# Fitting a nanobody to a DUF2605 protein

This site posed a problem of mixed chemistry. Its helices presented leucines, methionines and aromatic rings interspersed with charged residues, while a short N-terminal strand offered backbone hydrogen bonds. A binder has to cover such nonpolar surface without stranding polar groups away from water.

The target was a DUF2605 domain-containing protein from Cyanobacteriota, and the binder was a nanobody. Every structure and binding effect described here was computed, not measured.

Target sequence: MSNTASPDPEMLRKLLEPLLEDFTYWFDRSQKLLSNERIDFLSEKDQKSLLERVENALKEVAVSVSLFRATGHQVGVDMTTMKPWHQLLMECQAVGMRYYRNQVI

Starting nanobody: QVQLQESGGGLVQAGGSLRLSCAASGSTDNVVGFGWYRQAPGKEREFVAAIYLDLFTRYRDSVKGRFTISRDNAKNTVYLQMNSLKPEDTAVYYCAALELRGGIANLYWGQGTQVTVSS

The predicted pose of the binder on its target:
């Protein structure tokens, strides 16, 4: 007997929608920071590359949100899709933390 | 497959604290998040707290500011720190893990641990 159950669509919505919204929120904040400010501890090339990766992730998250909603909150996203988003977000958070710490100087 | 084992429940006075632990074993590579749920006698199981990707947390409104979910990745263990406990928090507390693999969701449950808050 497995203690596994497939969750119903409403339970999946309550579990996954906030997660997708969190990715959208934090990538949007990262995109605004990288677009509006010069990050002096990154080369211009590295800052541009990071911004492009964030913009692409925002598009991917938006597609995933649309599919999740269109399928009636059936899952169309898996961990292999989310791992790169998580890694990118941790990189963005490290950049943001260092940037704001340096602003005091 | 993911196996979950809760511990740390017990009897505590109102205003007291408890820390619940949920040890995860098996294949956790595709687990996106862990959560705590609770069920009092005669009531439906209800959400308490969740942590996703060791980064995002959510709480039931009635426990915000009193409960804290956290994870220790080295021990593959999820914690629920429960402070300022009230009799209304009395329930069996269940750990849950959400696995997303191949476009399919699986939700794994522990066996539960009893928390009793006396007035």
């Amino acid at each position: 007997m497995s203690n596994t159950a497939s969750p119903d669509p409403e339970m999946l919505r309550k579990l996954l929608e906030p997660l997708l919204e969190d990715f959208t929120y934090w990538f949007d904040r990262s995109q605004k920071l990288l677009s509006n400010e010069r990050i002096d501890f990154l080369s211009e090339k590295d800052q541009k590359s990071l911004l492009e990766r964030v913009e692409n992730a925002l598009k991917e998250v938006a597609v995933s949100v649309s599919l999740f909603r269109a399928t009636g909150h059936q899952v169309g996203v898996d961990m292999t899709t989310m791992k790169p988003w998580h890694q990118l977000l941790m990189e963005c958070q490290a950049v943001g933390m260092r940037y704001y710490r340096n602003q005091v100087i | 497959q993911v196996q979950l084992q809760e511990s740390g429940g017990g009897l505590v006075q109102a205003g007291g604290s408890l820390r619940l632990s949920c040890a995860a074993s098996g294949s956790t590579d595709n687990v996106v998040g862990f959560g705590w749920y609770r069920q009092a006698p005669g009531k439906e199981r209800e959400f308490v707290a969740a942590i996703y990707l060791d980064l995002f947390t959510r709480y039931r409104d009635s426990v915000k500011g009193r409960f804290t979910i956290s994870r220790d990745n080295a021990k593959n263990t999820v914690y629920l720190q429960m402070n300022s406990l009230k009799p209304e928090d009395t329930a069996v507390y269940y750990c849950a893990a959400l696995e997303l693999r191949g476009g399919i969701a699986n939700l794994y449950w522990g066996q539960g641990t009893q928390v009793t808050v006396s007035s």

Numbering is sequential along each chain and follows no antibody scheme. All substitutions were in the binder, and each variant was compared with its parent, the best design up to that point.

## The N-terminal strand and the helical face

N106I replaced a CDR3 asparagine that only grazed target A5. For this binder, the substitution was predicted to be binding-neutral, and the parent was kept. The isoleucine lay near target T4, A5 and P7 but hardly engaged them, probably burying too little surface to matter.

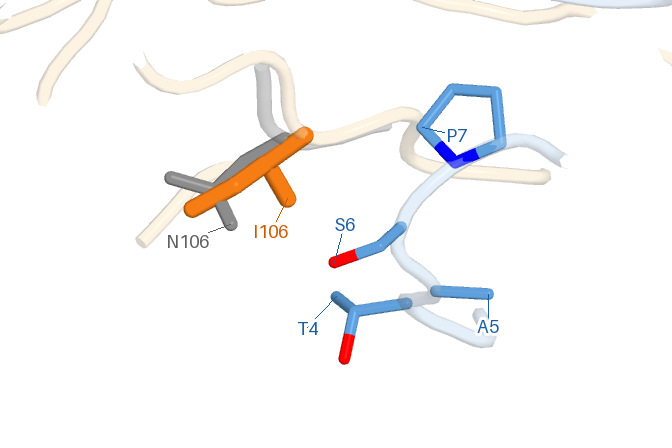
N106I beside target T4, A5, S6 and P7, with the old side chain gray, the new one orange and target residues blue. Throughout, dashed lines are the polar contacts of just the one model drawn; some don't hold up in repeat predictions, and the text doesn't count them.

L53D altered a CDR2 leucine that rested against target F23, M79 and H86, its backbone hydrogen-bonded to H86. It yielded a binder predicted to grip the target far less firmly than the parent, and was dropped. No reliable pose emerged. The likely cost was stripping water from a carboxylate in largely nonpolar surroundings.

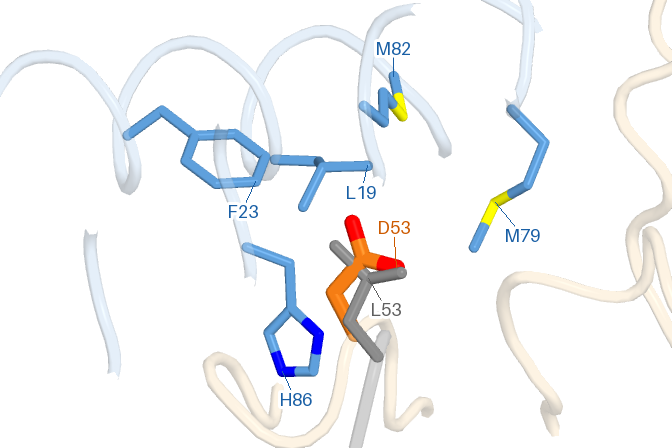
L53D laid onto the parent's pose, with target L19, F23, M79, M82 and H86.

V32E exchanged a CDR1 valine that touched target M79. The change hurt predicted binding and was not kept. The variant could not be placed with confidence, but a longer, charged side chain plausibly made a poor partner for methionine.

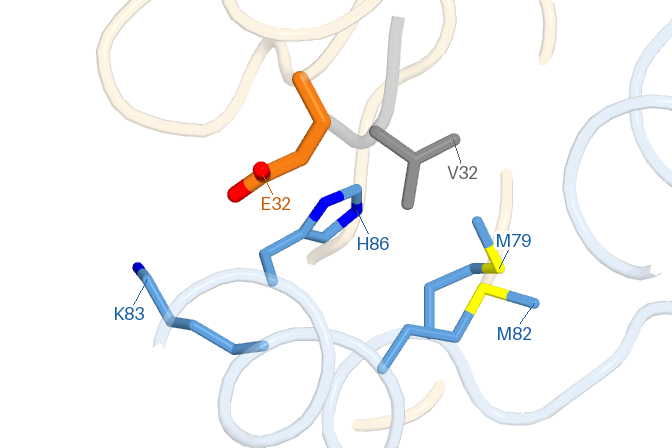
V32E with target M79, M82, K83 and H86.

## CDR1 and the end of CDR3

D29K+L107M changed both regions. Binder D29 had skimmed target M79 and K83, while binder L107 lay against target P7 and M11 and shared a backbone hydrogen bond with A5. For this binder, the pair was computed to be about neutral, so the parent stayed. K29 only brushed target M79. M107 kept the backbone bond and the M11 contact, trading target P7 for L15, which suggested that a flexible nonpolar chain could stand in for leucine.

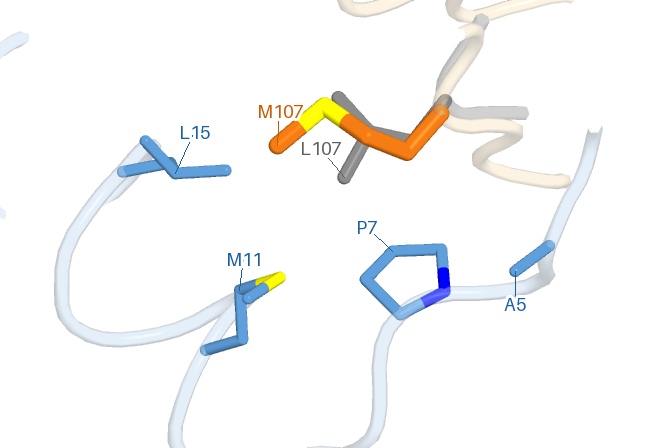
L107M with target A5, P7, M11 and L15.

N30D+V32F replaced two CDR1 residues that both leaned on target M79. The resulting binder was expected to hold the target less firmly than the parent and was set aside. Its pose was uncertain. The new charge, the bulkier ring or both could have been responsible.

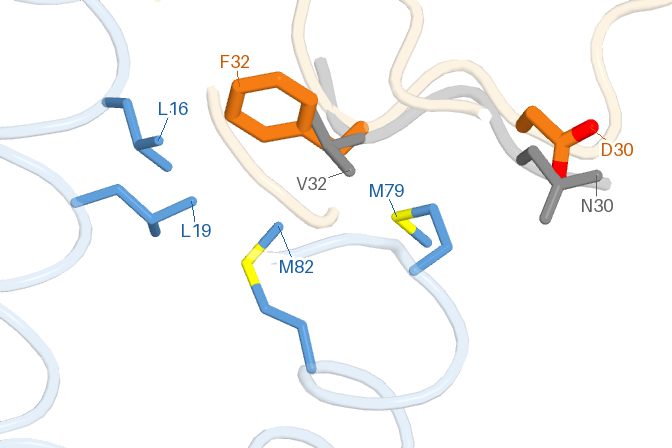
N30D+V32F with target L16, L19, M79 and M82.

L107Q put an amide in place of the leucine that contacted target P7 and M11 and paired with the A5 backbone. The change hurt modelled binding, and leucine was retained. No dependable contacts could be assigned. Glutamine resembles the tolerated methionine in length, so its polarity was the likelier problem.

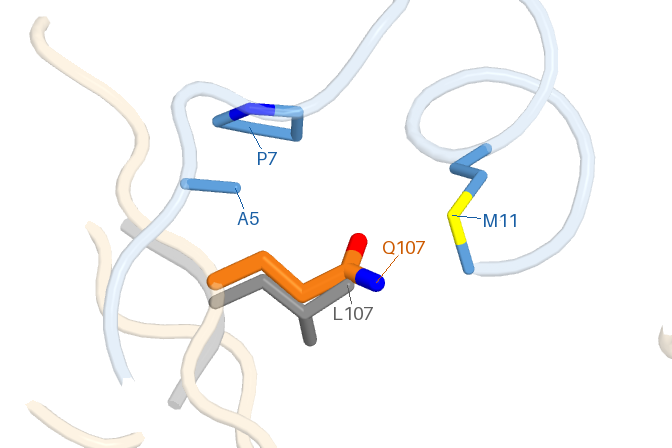
L107Q with target A5, P7 and M11.

## CDR2 and CDR3 around target L15 and L16

Y52R replaced a CDR2 tyrosine that covered target L15 and L19 and hydrogen-bonded to the L15 backbone. For this binder, the substitution was predicted to hinder binding, and it was discarded. The model settled on no clear arrangement. Arginine can donate hydrogen bonds, but it probably could not reproduce the fit of an uncharged ring against leucines.

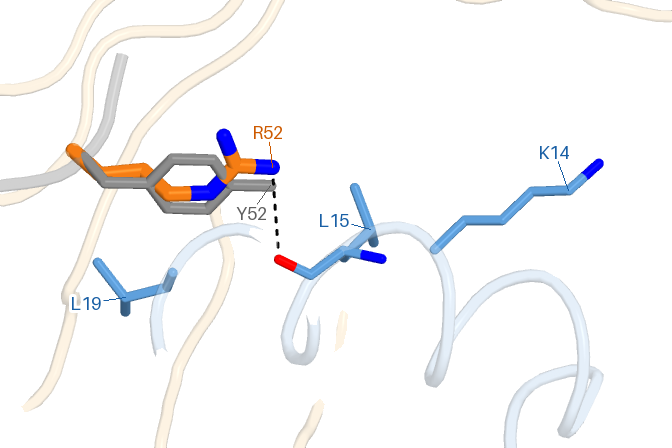
Y52R with target K14, L15 and L19.

E99D shortened a CDR3 side chain that had no consistent contact with the target. It yielded a binder computed to grip less firmly than the parent, which therefore stood. The variant had no trustworthy pose, and the contacts did not explain the loss. An effect on the loop's own shape was one possibility.

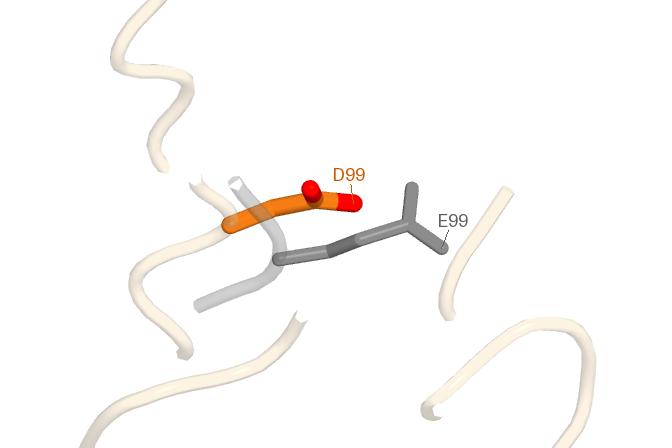
E99D, with no target residue close enough to be drawn.

L100H+G103W altered the middle of CDR3. Binder L100 had nestled among target L16, V75, D78 and M82, with a backbone hydrogen bond to M79, whereas binder G103 scarcely reached D78. The change hurt predicted binding severely and was rejected. The binding geometry was left unresolved. Histidine may have been too polar, or tryptophan too large for a turn built on glycine, but the effects could not be separated.

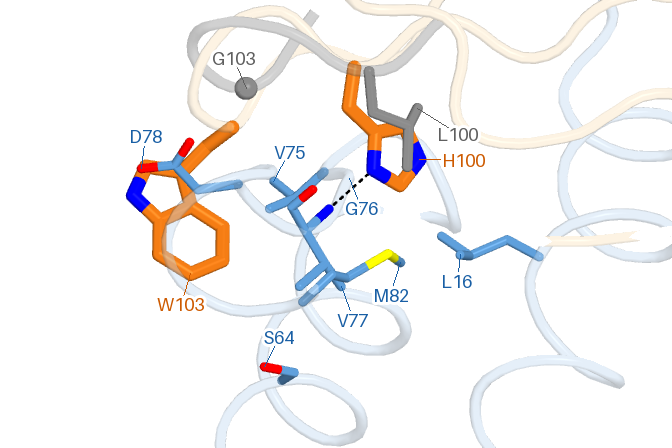
L100H+G103W with nearby target residues, including L16, V75, D78 and M82.

L107F introduced a ring where leucine had met target P7 and M11 and bonded to the A5 backbone. For this binder, it hindered modelled binding and was not adopted. No convincing pose was found. Taken with methionine and glutamine, the result suggested that this position preferred a nonpolar side chain without the rigid bulk of a ring.

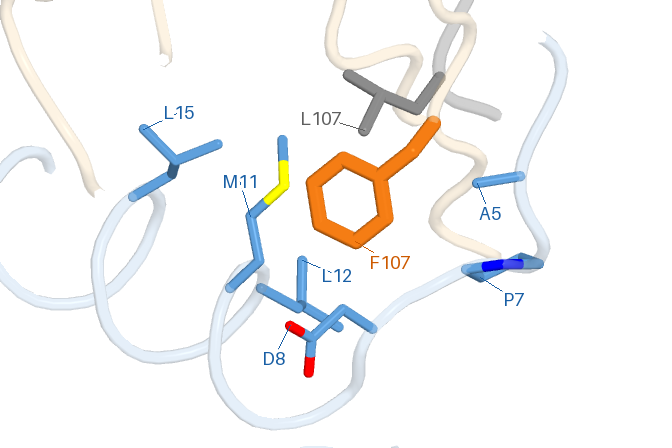
L107F with target A5, P7, D8, M11, L12 and L15.

## CDR2 around target F23

L53F enlarged the leucine that sat against target F23, M79 and H86 and bonded to H86 through its backbone. It yielded a binder predicted to grip the target more firmly, and this became the parent. The ring kept those neighbours and also reached target L19 and M82, although the backbone bond disappeared, as did the packing of binder Y52 against target L15. Fuller filling of the nonpolar space between the helices probably outweighed these losses.

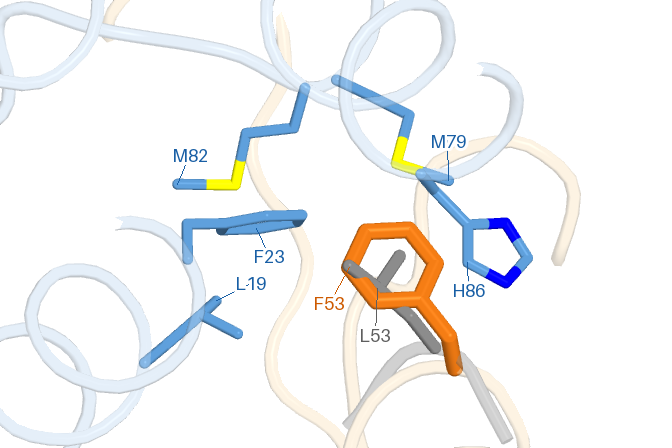
L53F with target L19, F23, M79, M82 and H86.

F53Y+L100M added a hydroxyl to the ring lying among target L19, F23, M79, M82 and H86. It also replaced the leucine that touched target L16, D78 and M82 and bonded to the M79 backbone. The change greatly hurt computed binding, so the parent was kept. No reliable placement resulted. Burying the hydroxyl may have been costly, but so may losing leucine's branched shape, and neither substitution was tested alone.

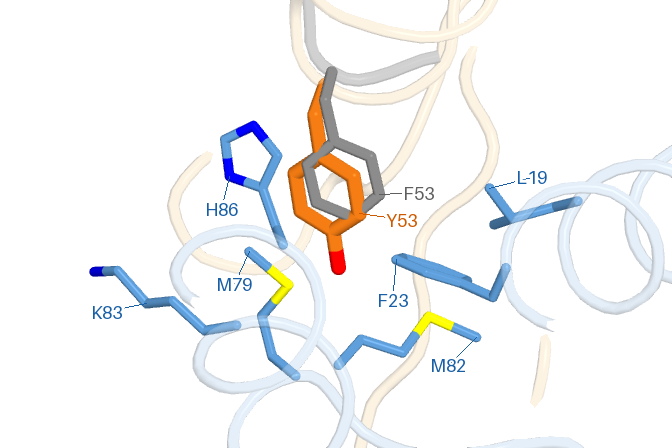
F53Y with target L19, F23, M79, M82, K83 and H86.

F53L+N106T removed the ring from that same cluster and replaced an asparagine lying loosely along target T4 to P7. For this binder, the pair was predicted to hinder binding and was not carried forward. L53 regained its backbone bond to target H86 but gave up L19 and M82, while T106 only grazed target T4 and P7. Binder N30 lost its contact with target M79, and binder L100 lost its D78 contact and M79 backbone bond. The reversal was consistent with a preference for phenylalanine, though threonine may have contributed.

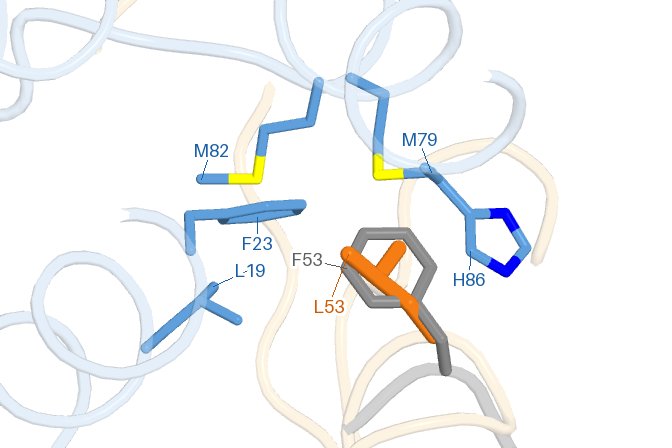
F53L with target L19, F23, M79, M82 and H86.

F56G removed a CDR2 ring that spanned target L19, D22, F23, W26 and L89. The resulting binder was expected to grip far less firmly than the parent and was dropped. It had no well-defined pose. Glycine presumably left this broad patch uncovered and may also have loosened the loop.

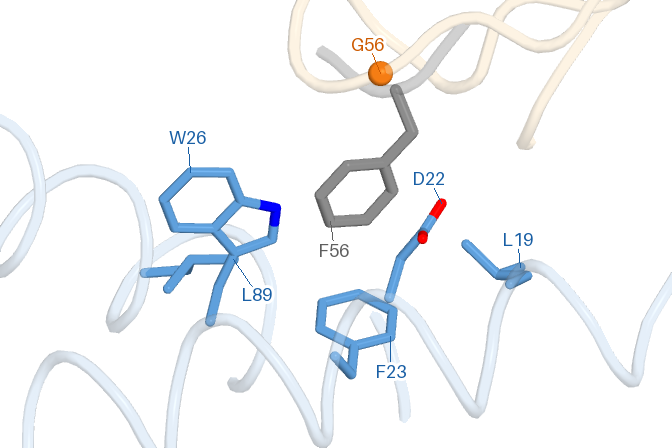
F56G laid onto the parent's pose, with target L19, D22, F23, W26 and L89.

## CDR1 and the edges of the site

D29Q removed the charge from a residue in glancing contact with target M79. The change was neutral for predicted binding, and the parent remained. Glutamine made the same marginal contact. Together with the earlier lysine, this suggested that the side chain mattered little here.

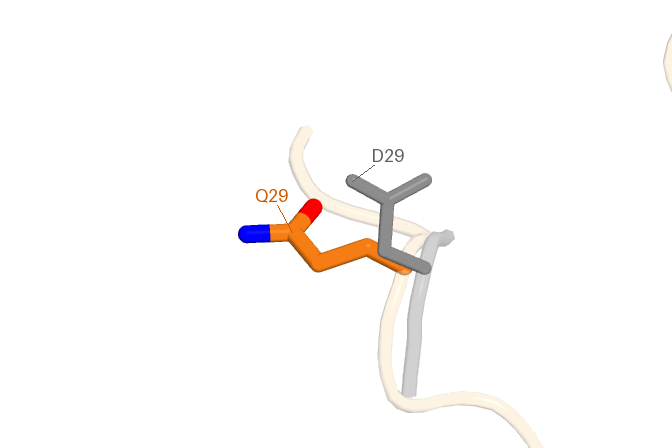
D29Q, with no target residue near enough to be shown.

G33R+N106L replaced a CDR1 glycine that had no persistent target contact and the CDR3 asparagine that skimmed target T4 to P7. For this binder, the pair was predicted to help binding greatly, and the variant became the parent. R33 lay against target L15, and L106 against target T4 and S6. Binder D29 gained a backbone hydrogen bond to target K83, and binder Y52 again packed against L15. Meanwhile, binder L100 lost its contact with target D78 and its backbone bond to M79, and binder L107 left target M11.

Arginine's long hydrocarbon stem may have filled a gap beside target L15, and leucine may have fitted the strand better than isoleucine or threonine had. Neither substitution was isolated, so the credit belonged to the pair.

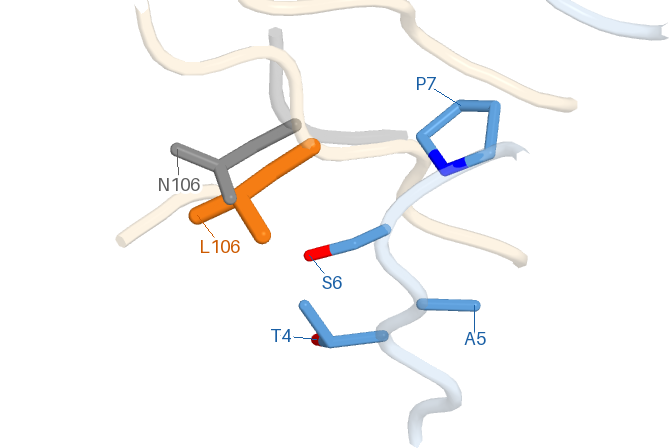
N106L with target T4, A5, S6 and P7.

## The interface as a whole

The best design overall carried G33R+L53F+N106L. It was predicted to bind far better than the starting nanobody, and its interface was modelled with confidence.

Final nanobody: QVQLQESGGGLVQAGGSLRLSCAASGSTDNVVRFGWYRQAPGKEREFVAAIYFDLFTRYRDSVKGRFTISRDNAKNTVYLQMNSLKPEDTAVYYCAALELRGGIALLYWGQGTQVTVSS

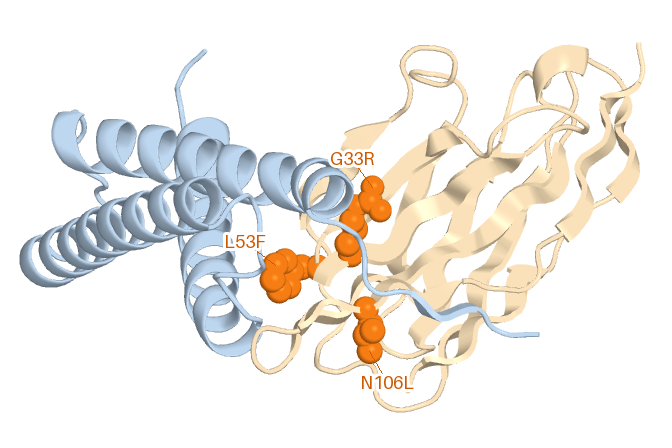
The final complex, with the target pale blue, the binder pale orange and the side chains of G33R+L53F+N106L as orange spheres.

The predictions favored an aromatic CDR2 on the target's helices: Y52 against target L15 and L19, F53 among L19, F23, M79 and H86, and F56 across the patch around W26. Polar contacts bordered this core in the final model, where binder D54 hydrogen-bonded to target H86 and binder R58 formed a salt bridge with target D22, although neither binder position was varied.

Around the core, they favored aliphatic side chains, with binder V32 on target M79, L100 on target L16, and leucine or perhaps methionine at 107, whose backbone paired with the target's strand. R33 and L106 were favored together, while binder position 29 tolerated varied polar side chains.

The predictions argued against placing an acid at binder position 32 or 53, arginine at 52, glycine at 56, or an amide or ring at 107, and against shortening E99. Both paired changes involving L100, one of them with tyrosine at 53, also fared badly. On these predictions, the target wanted nonpolar side chains sized to each space, with charged groups kept to the margins.